# Side-chain swaps in a minibinder against a Marinobacter phosphodiesterase

An arginine projects from a strand of the target, the RNA 2',3'-cyclic phosphodiesterase of Marinobacter, into a site it shares with other arginines and several nonpolar side chains. The binder facing it is a helical protein of 67 residues.

Target sequence: MARLFLGLELPNRVKSNLLEVRETTSGVKGARWQSASQLHLTLVFLGEVNEERMFQLKDALDGNLATVFDLWIEGVGCFGAPSSPRNLWAGTFPEAPVAALHDELRRRLETVGFEFEARRFRPHITLARFRRHSGSVEALLDQWHSEAFGCFPVQEVALFQSTLKPDGSEYTVKERFPLSEPD

Starting design: SEELRRTAENLLQDGSDDMMDEAEFDPSKEPEALRKGKAMAREVLAGNPEALAILDELYAAMLAELQ

Predicted starting complex, target first:
């Protein structure tokens, strides 16, 4: 069994810009910042997947998922109340192409028996997670809510494996699925 | 120890968050994610009875806060 998700890798320049949020922020109690190797955008959560299902998944995602598109990483928000957040994240723009990719991935996976609940897709890149009784991120949000972190062409989808470690989760790429070039 | 407590807390939180669908945040799934995250954390902490006891205490407290 492997715990898997489909997502986007980020170029190093964008990661460096995102890490500046941590570097310029002082004293947010309980913040556990993602490292460069942990930064990613999740498209589809798969949970625990056995080898037979992984083979079916890889086959279902072969070819013509979407056309390459540009994605801007911009703005900072949080889940949970800003005074007591669950996480801190960077946003994306525009939403339509990444949402269409999310929908197509789920559609293909349903053809091989994966089941997904109908829910709102909220694309984001987690920057930090917070321990219980964290401090406020209100000042941080005031500073970063509209900042730009860069743009990159989305050229492939990665299959990530997540492994829990004492120092935080480790993410490794198991497979890559290229997108098609535009006309 | 304080170091063991911090480690157990981080593992429980990270395990729980890893069992949540990050692409779609749904608070109603938090109790189940926490239970699964505890199981993952116990595997990491296997062989350390003090850490496992701390983990169980933290799990009970966090679960109570969710309910």
């Amino acid at each position: 069994m492997a715990r898997l998700f489909l997502g986007l890798e980020l170029p190093n320049r964008v990661k460096s810009n995102l890490l500046e949020v941590r570097e310029t922020t002082s004293g947010v109690k309980g913040a556990r910042w993602q490292s460069a190797s942990q930064l990613h955008l999740t498209l589809v959560f798969l949970g625990e997947v056995n080898e037979e299902r992984m083979f079916q998944l890889k086959d279902a995602l072969d070819g013509n998922l979407a056309t390459v598109f540009d994605l801007w990483i911009e703005g900072v928000g949080c889940f949970g109340a800003p005074s007591s957040p669950r996480n801190l994240w960077a946003g994306t723009f525009p939403e339509a192409p990444v949402a269409a990719l999310h929908d197509e991935l789920r559609r293909r996976l349903e053809t091989v028996g994966f089941e997904f609940e109908a829910r709102r897709f909220r694309p984001h890149i987690t920057l930090a997670r917070f321990r219980r009784h964290s401090g406020s991120v209100e000042a941080l949000l005031d500073q970063w809510h509209s900042e730009a972190f860069g743009c990159f062409p989305v050229q492939e989808v990665a299959l990530f494996q997540s492994t829990l470690k004492p120092d935080g989760s480790e993410y490794t790429v198991k497979e890559r699925f290229p997108l098609s070039e535009p006309d | 120890s304080e170091e063991l407590r911090r480690t157990a807390e981080n593992l429980l939180q990270d395990g729980s968050d890893d069992m949540m669908d990050e692409a779609e945040f749904d608070p109603s799934k938090e109790p189940e994610a926490l239970r699964k995250g505890k199981a993952m954390a116990r595997e990491v902490l296997a062989g350390n009875p003090e850490a496992l006891a701390i983990l169980d205490e933290l799990y009970a407290a966090m679960l109570a806060e969710l309910q």

All structures and binding effects described here are computed, and none is measured. Each step alters the running best, initially the starting design, and its swaps are carried forward only where stated.

## 1. D26→Y

Following D26→Y, the complex is predicted to be about equally stable. In the binder's loop, aspartate forms a salt bridge with target R119. Tyrosine still lies against that arginine and hydrogen-bonds to the backbone of target R120, which may offset the lost charge pairing.

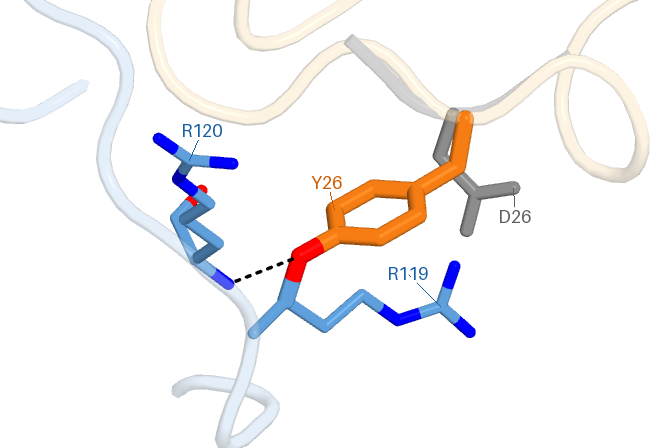
D26→Y, with the old side chain in gray, the new one in orange, and target R119 and R120 in blue. Dashes in these pictures mark polar contacts in a single prediction; some don't hold up in repeat predictions, and the text doesn't count them.

## 2. A41→V

With A41→V, the binder is expected to hold the target more loosely. Either residue on helix 2 only grazes target L164, so the local contact does not explain the result. Elsewhere, binder D17 trades target R86 for R32 and binder F25 leaves target F79, suggesting that the branched side chain acts indirectly.

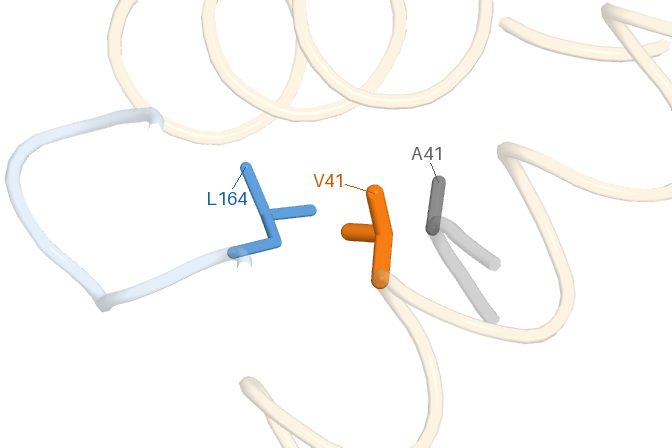
A41→V beside target L164.

## 3. N10→Y

Modelling N10→Y suggests essentially unchanged binding. Asparagine on helix 1 hydrogen-bonds to target R32 and R131, whereas tyrosine keeps only the packing against R32. Those bonds appear dispensable here, or are balanced by gains such as a backbone hydrogen bond from binder A23 to target R119.

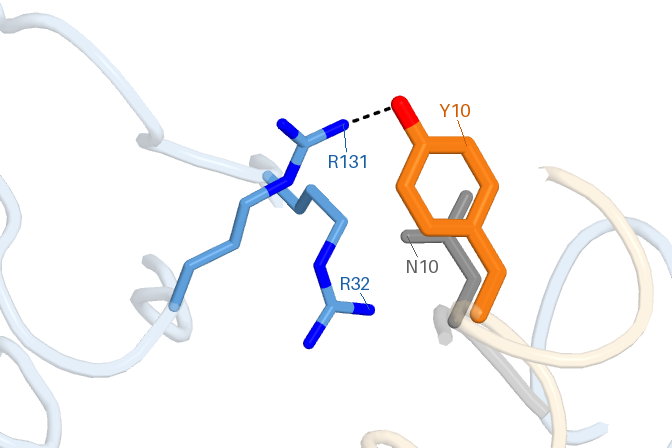
N10→Y with target R32 and R131.

## 4. D14→N and F25→Y

Following D14→N and F25→Y, the computed complex is more stable, and both swaps are carried forward. On helix 1, position 14 gives up a salt bridge with target R32, hydrogen-bonds to the backbone of target K165 and P166, and rests against G168. Unlike a carboxylate, an amide can donate hydrogen bonds to backbone carbonyls.

In the binder's loop, Y25 preserves the contact with target F79 and adds a backbone hydrogen bond to target R122. Binder D17 now pairs with target R32. The gain cannot be assigned to either swap alone.

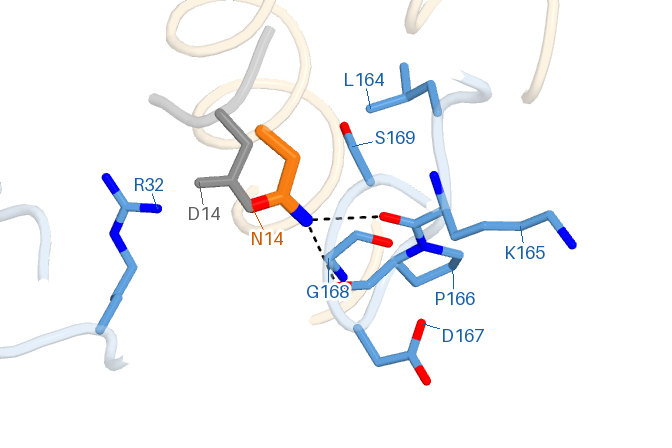
D14→N with target R32 and the stretch from L164 to S169.

## 5. N10→F and M40→Y

With N10→F and M40→Y, the binder is predicted to bind far more loosely. In the running best, N10 lies against target P166 and hydrogen-bonds to its backbone, while phenylalanine hardly reaches it. On helix 2, Y40 retains methionine's contacts with target R3 and L164 and adds a bond to the L164 backbone. The binder nevertheless shifts on the target, perhaps to accommodate one or both rings.

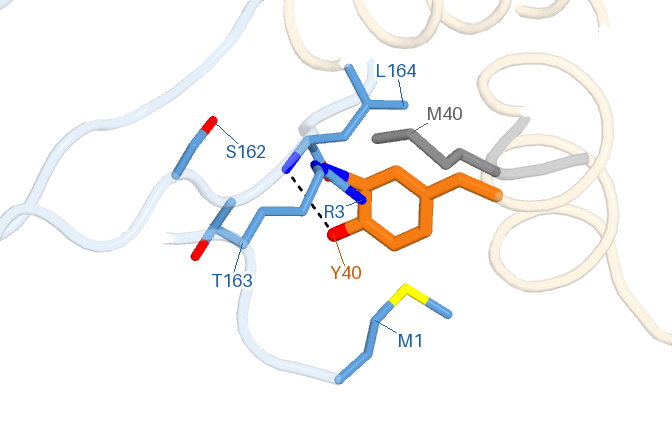
M40→Y near target M1, R3 and S162 to L164.

## 6. E30→D

Modelling E30→D suggests much poorer binding. Glutamate on helix 2 forms salt bridges with target R86 and R132. Aspartate makes no lasting contact, the binder moves, and binder E9 and D17 lose their pairings with target R131 and R32, respectively. Since the charge is unchanged, the shorter reach is the likely cause.

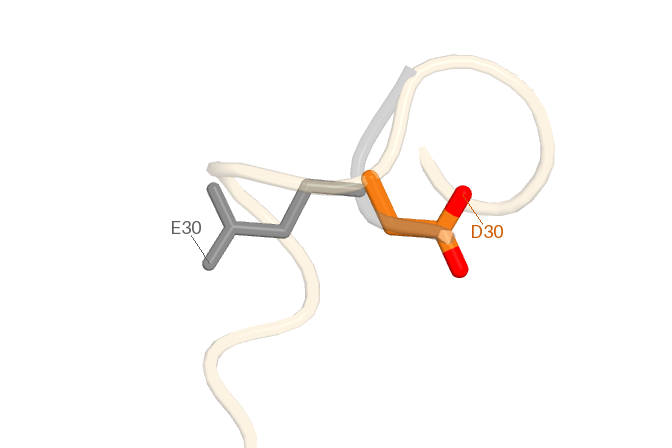
E30→D, with the old binder laid onto the new pose and no target residue close enough to draw.

## 7. D26→E

Following D26→E, the predicted stability of the complex is about the same. The longer acid stays against target R119 but no longer forms a salt bridge with it. Together with step 1, this implies that the charge pair contributes little at this loop position.

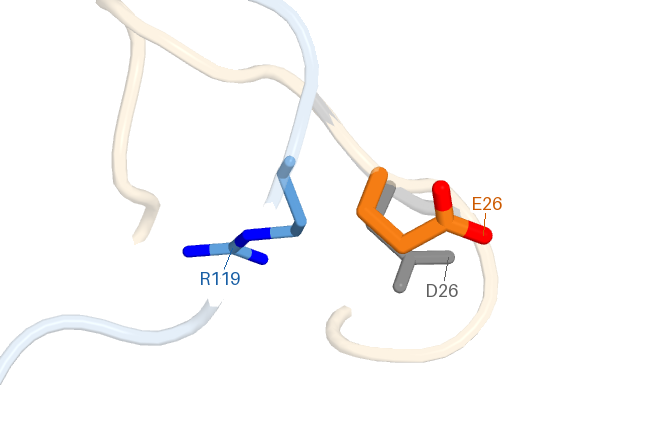
D26→E beside target R119.

## 8. E22→Q

With E22→Q, the binder is expected to bind more tightly, and the swap is kept. Glutamate, near the end of helix 1, pairs with target R129 and hydrogen-bonds to target T126 and, through its backbone, H124. Glutamine instead settles against target F45. Binder M19 joins it there, and binder D18 gains a salt bridge with target R129. A neutral residue plausibly suits this aromatic surface while leaving the arginine to a neighbouring acid.

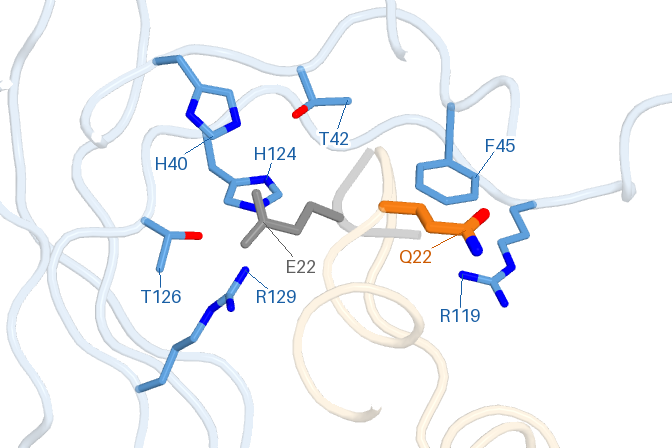
E22→Q among target residues including F45, H124, T126 and R129.

## 9. E9→D and E30→D

Modelling E9→D with E30→D points to far weaker binding. On helix 1, D9 maintains the salt bridge with target R131. Binder D30 loses target R86 and pairs with target R119 instead, close to the like charge of target E117. The swaps are not separated here, but step 6 makes position 30 the stronger suspect.

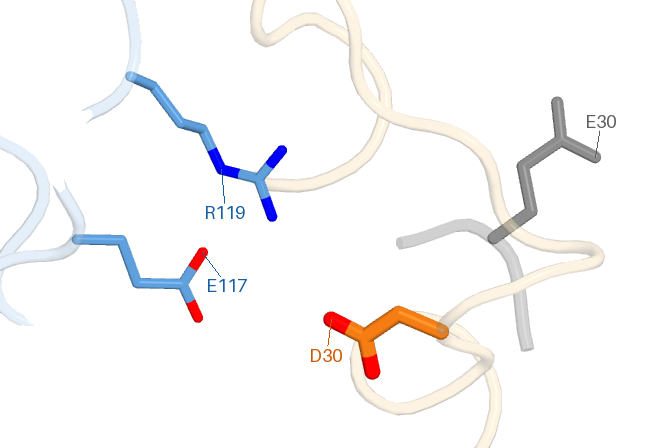
E30→D near target E117 and R119, with the old binder laid onto the new pose.

## 10. K29→L and E65→H

Following K29→L and E65→H, the modelled complex is about as stable as before. On helix 2, leucine exchanges a salt bridge with target E117 for packing against target R119. On helix 3, histidine lies against target R132, which glutamate only brushes. These changes may be individually small or may cancel.

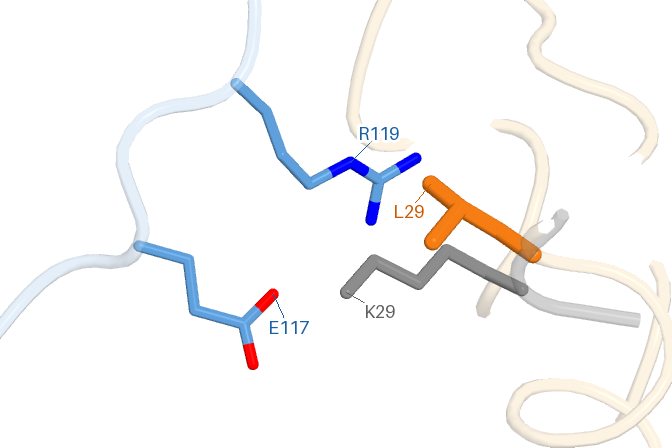
K29→L with target E117 and R119.

## 11. E24→R and K29→Q

With E24→R and K29→Q, predicted binding roughly matches the running best. In the loop, R24 keeps a hydrogen bond to the backbone of target R120 and reaches target F79 and R122, though the latter shares its charge. Binder Q29 loses the salt bridge with target E117, which again appears nonessential.

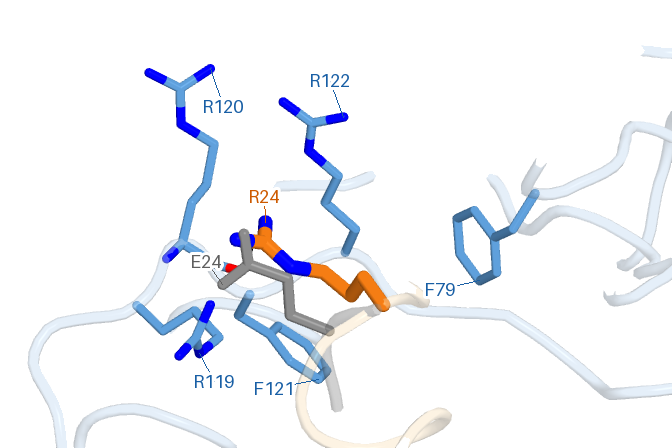
E24→R with target F79 and R119 to R122.

## 12. E24→G

Modelling E24→G suggests better binding, and glycine enters the running best. Glutamate's contacts with target R119 and R120 give way to a hydrogen bond from the glycine backbone to target R122. On either side, binder A23 gains a backbone bond to target R119 and binder Y25 meets target N87. Glycine's conformational freedom may let the loop fit in a way that glutamate and arginine do not.

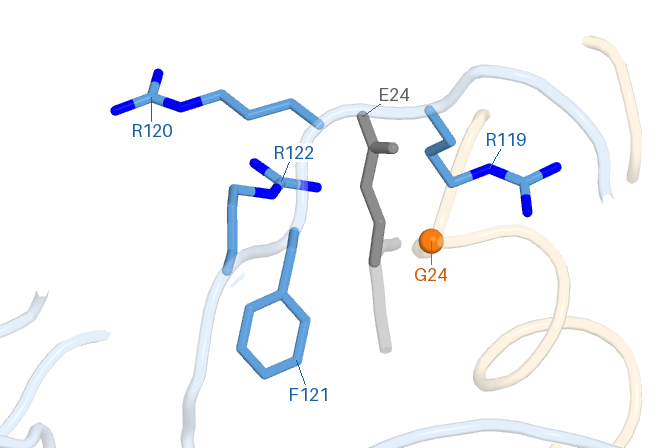
E24→G alongside target R119 to R122.

## 13. G15→F

Following G15→F, the complex is predicted to be much less stable. Glycine on helix 1 scarcely contacts target L164, and phenylalanine packs against it. However, binder N14 loses its bond to the backbone of target K165, binder D21 leaves target F45, and binder A23 loses its bond to target R119. The ring probably acts as a wedge where the helix needs to lie close.

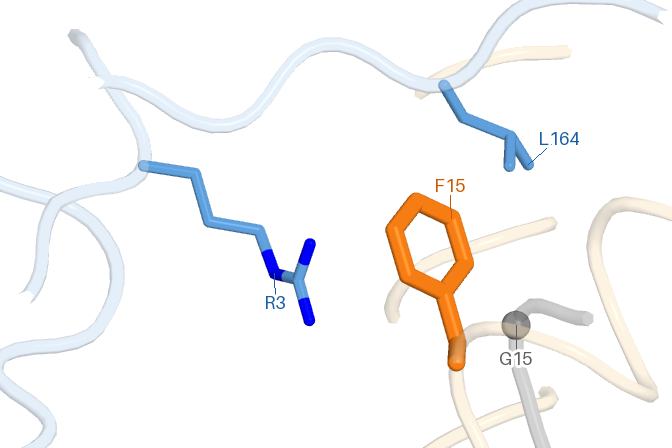
G15→F with target R3 and L164.

## 14. Q22→V

With Q22→V, the binder is expected to bind about as tightly as the running best. Valine rests against target F45, as glutamine does. This suggests that the benefit in step 8 comes from an uncharged side chain able to pack there, with no particular need for an amide.

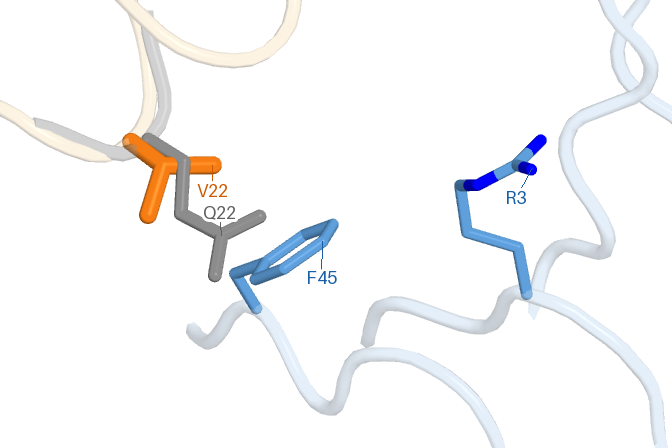
Q22→V with target R3 and F45.

## 15. Q22→S and L66→W

Modelling Q22→S with L66→W indicates much poorer binding. Serine loses target F45 and only skims target R119 and H124. On helix 3, tryptophan gives up leucine's packing against target R132 for a glancing contact with target R86. The binder shifts, and either loss could be responsible.

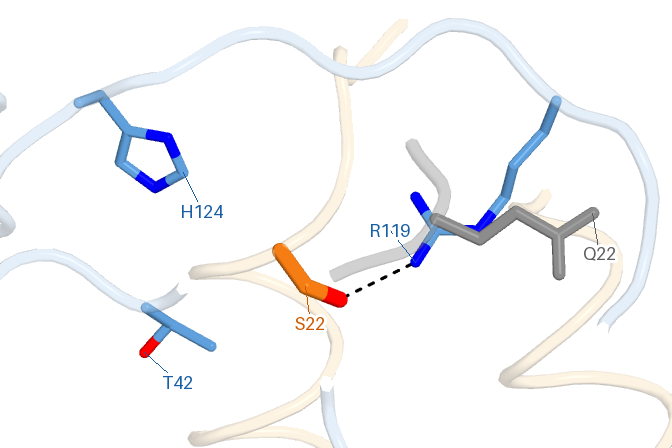
Q22→S near target T42, R119 and H124, with the old binder laid onto the new pose.

## 16. N14→Y

Following N14→Y, the computed complex is less stable. In the running best, asparagine hydrogen-bonds to target R32 and the backbone of target K165 and P166. Tyrosine spreads across target R32 and P166 to G168 but makes none of those bonds. Broader packing seems a poor substitute for a well-placed amide at this target loop.

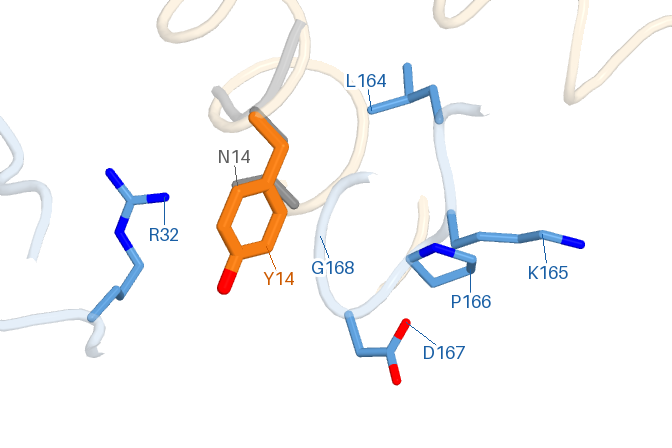
N14→Y with target R32 and L164 to G168.

## 17. D18→S

With D18→S, the binder is predicted to hold the target far more loosely. Aspartate on helix 1 forms salt bridges with target R3 and R129 and a hydrogen bond with target S169. Serine merely grazes target F45. The binder shifts, and its residues 23 to 25 lose contacts with target R119, R122 and N87, consistent with the carboxylate anchoring the wider interface.

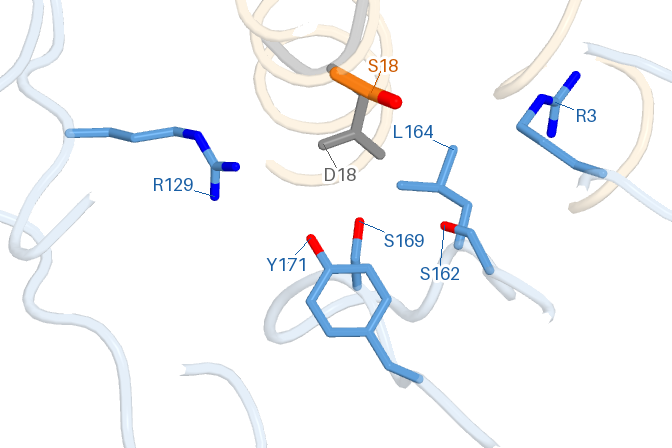
D18→S among target residues including R3, R129 and S169.

## 18. L66→E

Modelling L66→E suggests far poorer binding. Leucine near the end of helix 3 lies against target R132. Glutamate could in principle pair with that arginine, yet finds no stable partner. The binder moves, and its E9 and Q13 lose contacts with target R131. The arginine appears to serve as a packing surface for this position.

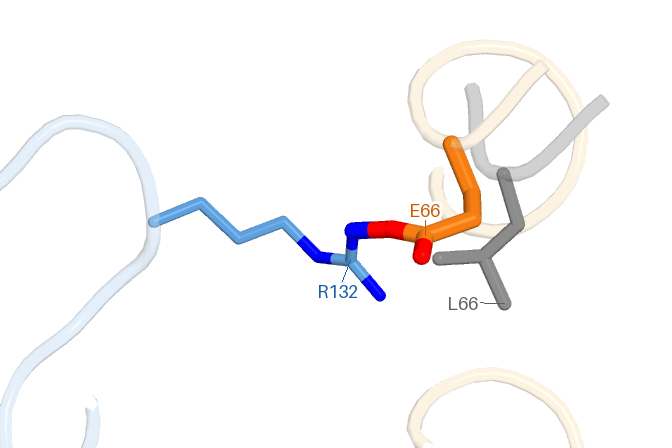
L66→E beside target R132.

## The best design and what the predictions favor

The best design is the one from step 12, carrying D14→N, E22→Q, E24→G and F25→Y. Its predicted binding is far better than that of the start, and its interface is modelled with confidence.

Final sequence: SEELRRTAENLLQNGSDDMMDQAGYDPSKEPEALRKGKAMAREVLAGNPEALAILDELYAAMLAELQ

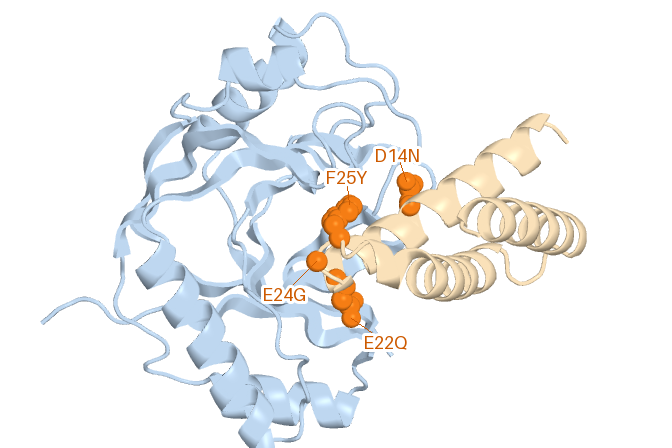
The final complex, with the target in pale blue, the binder in pale orange, and side chains that differ from the start as orange spheres.

The predictions favor precisely placed acids against this arginine-rich site. Binder D18 pairs with target R3 and R129, and position 30 appears to need glutamate's length to reach target R86. Binder E9 pairs with target R131, and binder D17 with target R32 and R86, although neither charge is tested by removal. The salt bridges from binder positions 26 and 29 seem optional.

Elsewhere, the predictions favor neutral binder residues: asparagine at 14 for the backbone of target K165 and P166, glutamine or valine at 22 against target F45, glycine at 24 beside target R122, and leucine at 66 against target R132. Binder Y25 covers target F79, while binder L11, M40 and V44 gather around target L164.

The changes to avoid, on these predictions, are added bulk at binder positions 14, 15 and 41, a shorter acid at 30, loss of the acid at 18, and an acid at 22 or 66. A nearby target arginine is not enough reason to place a negative charge.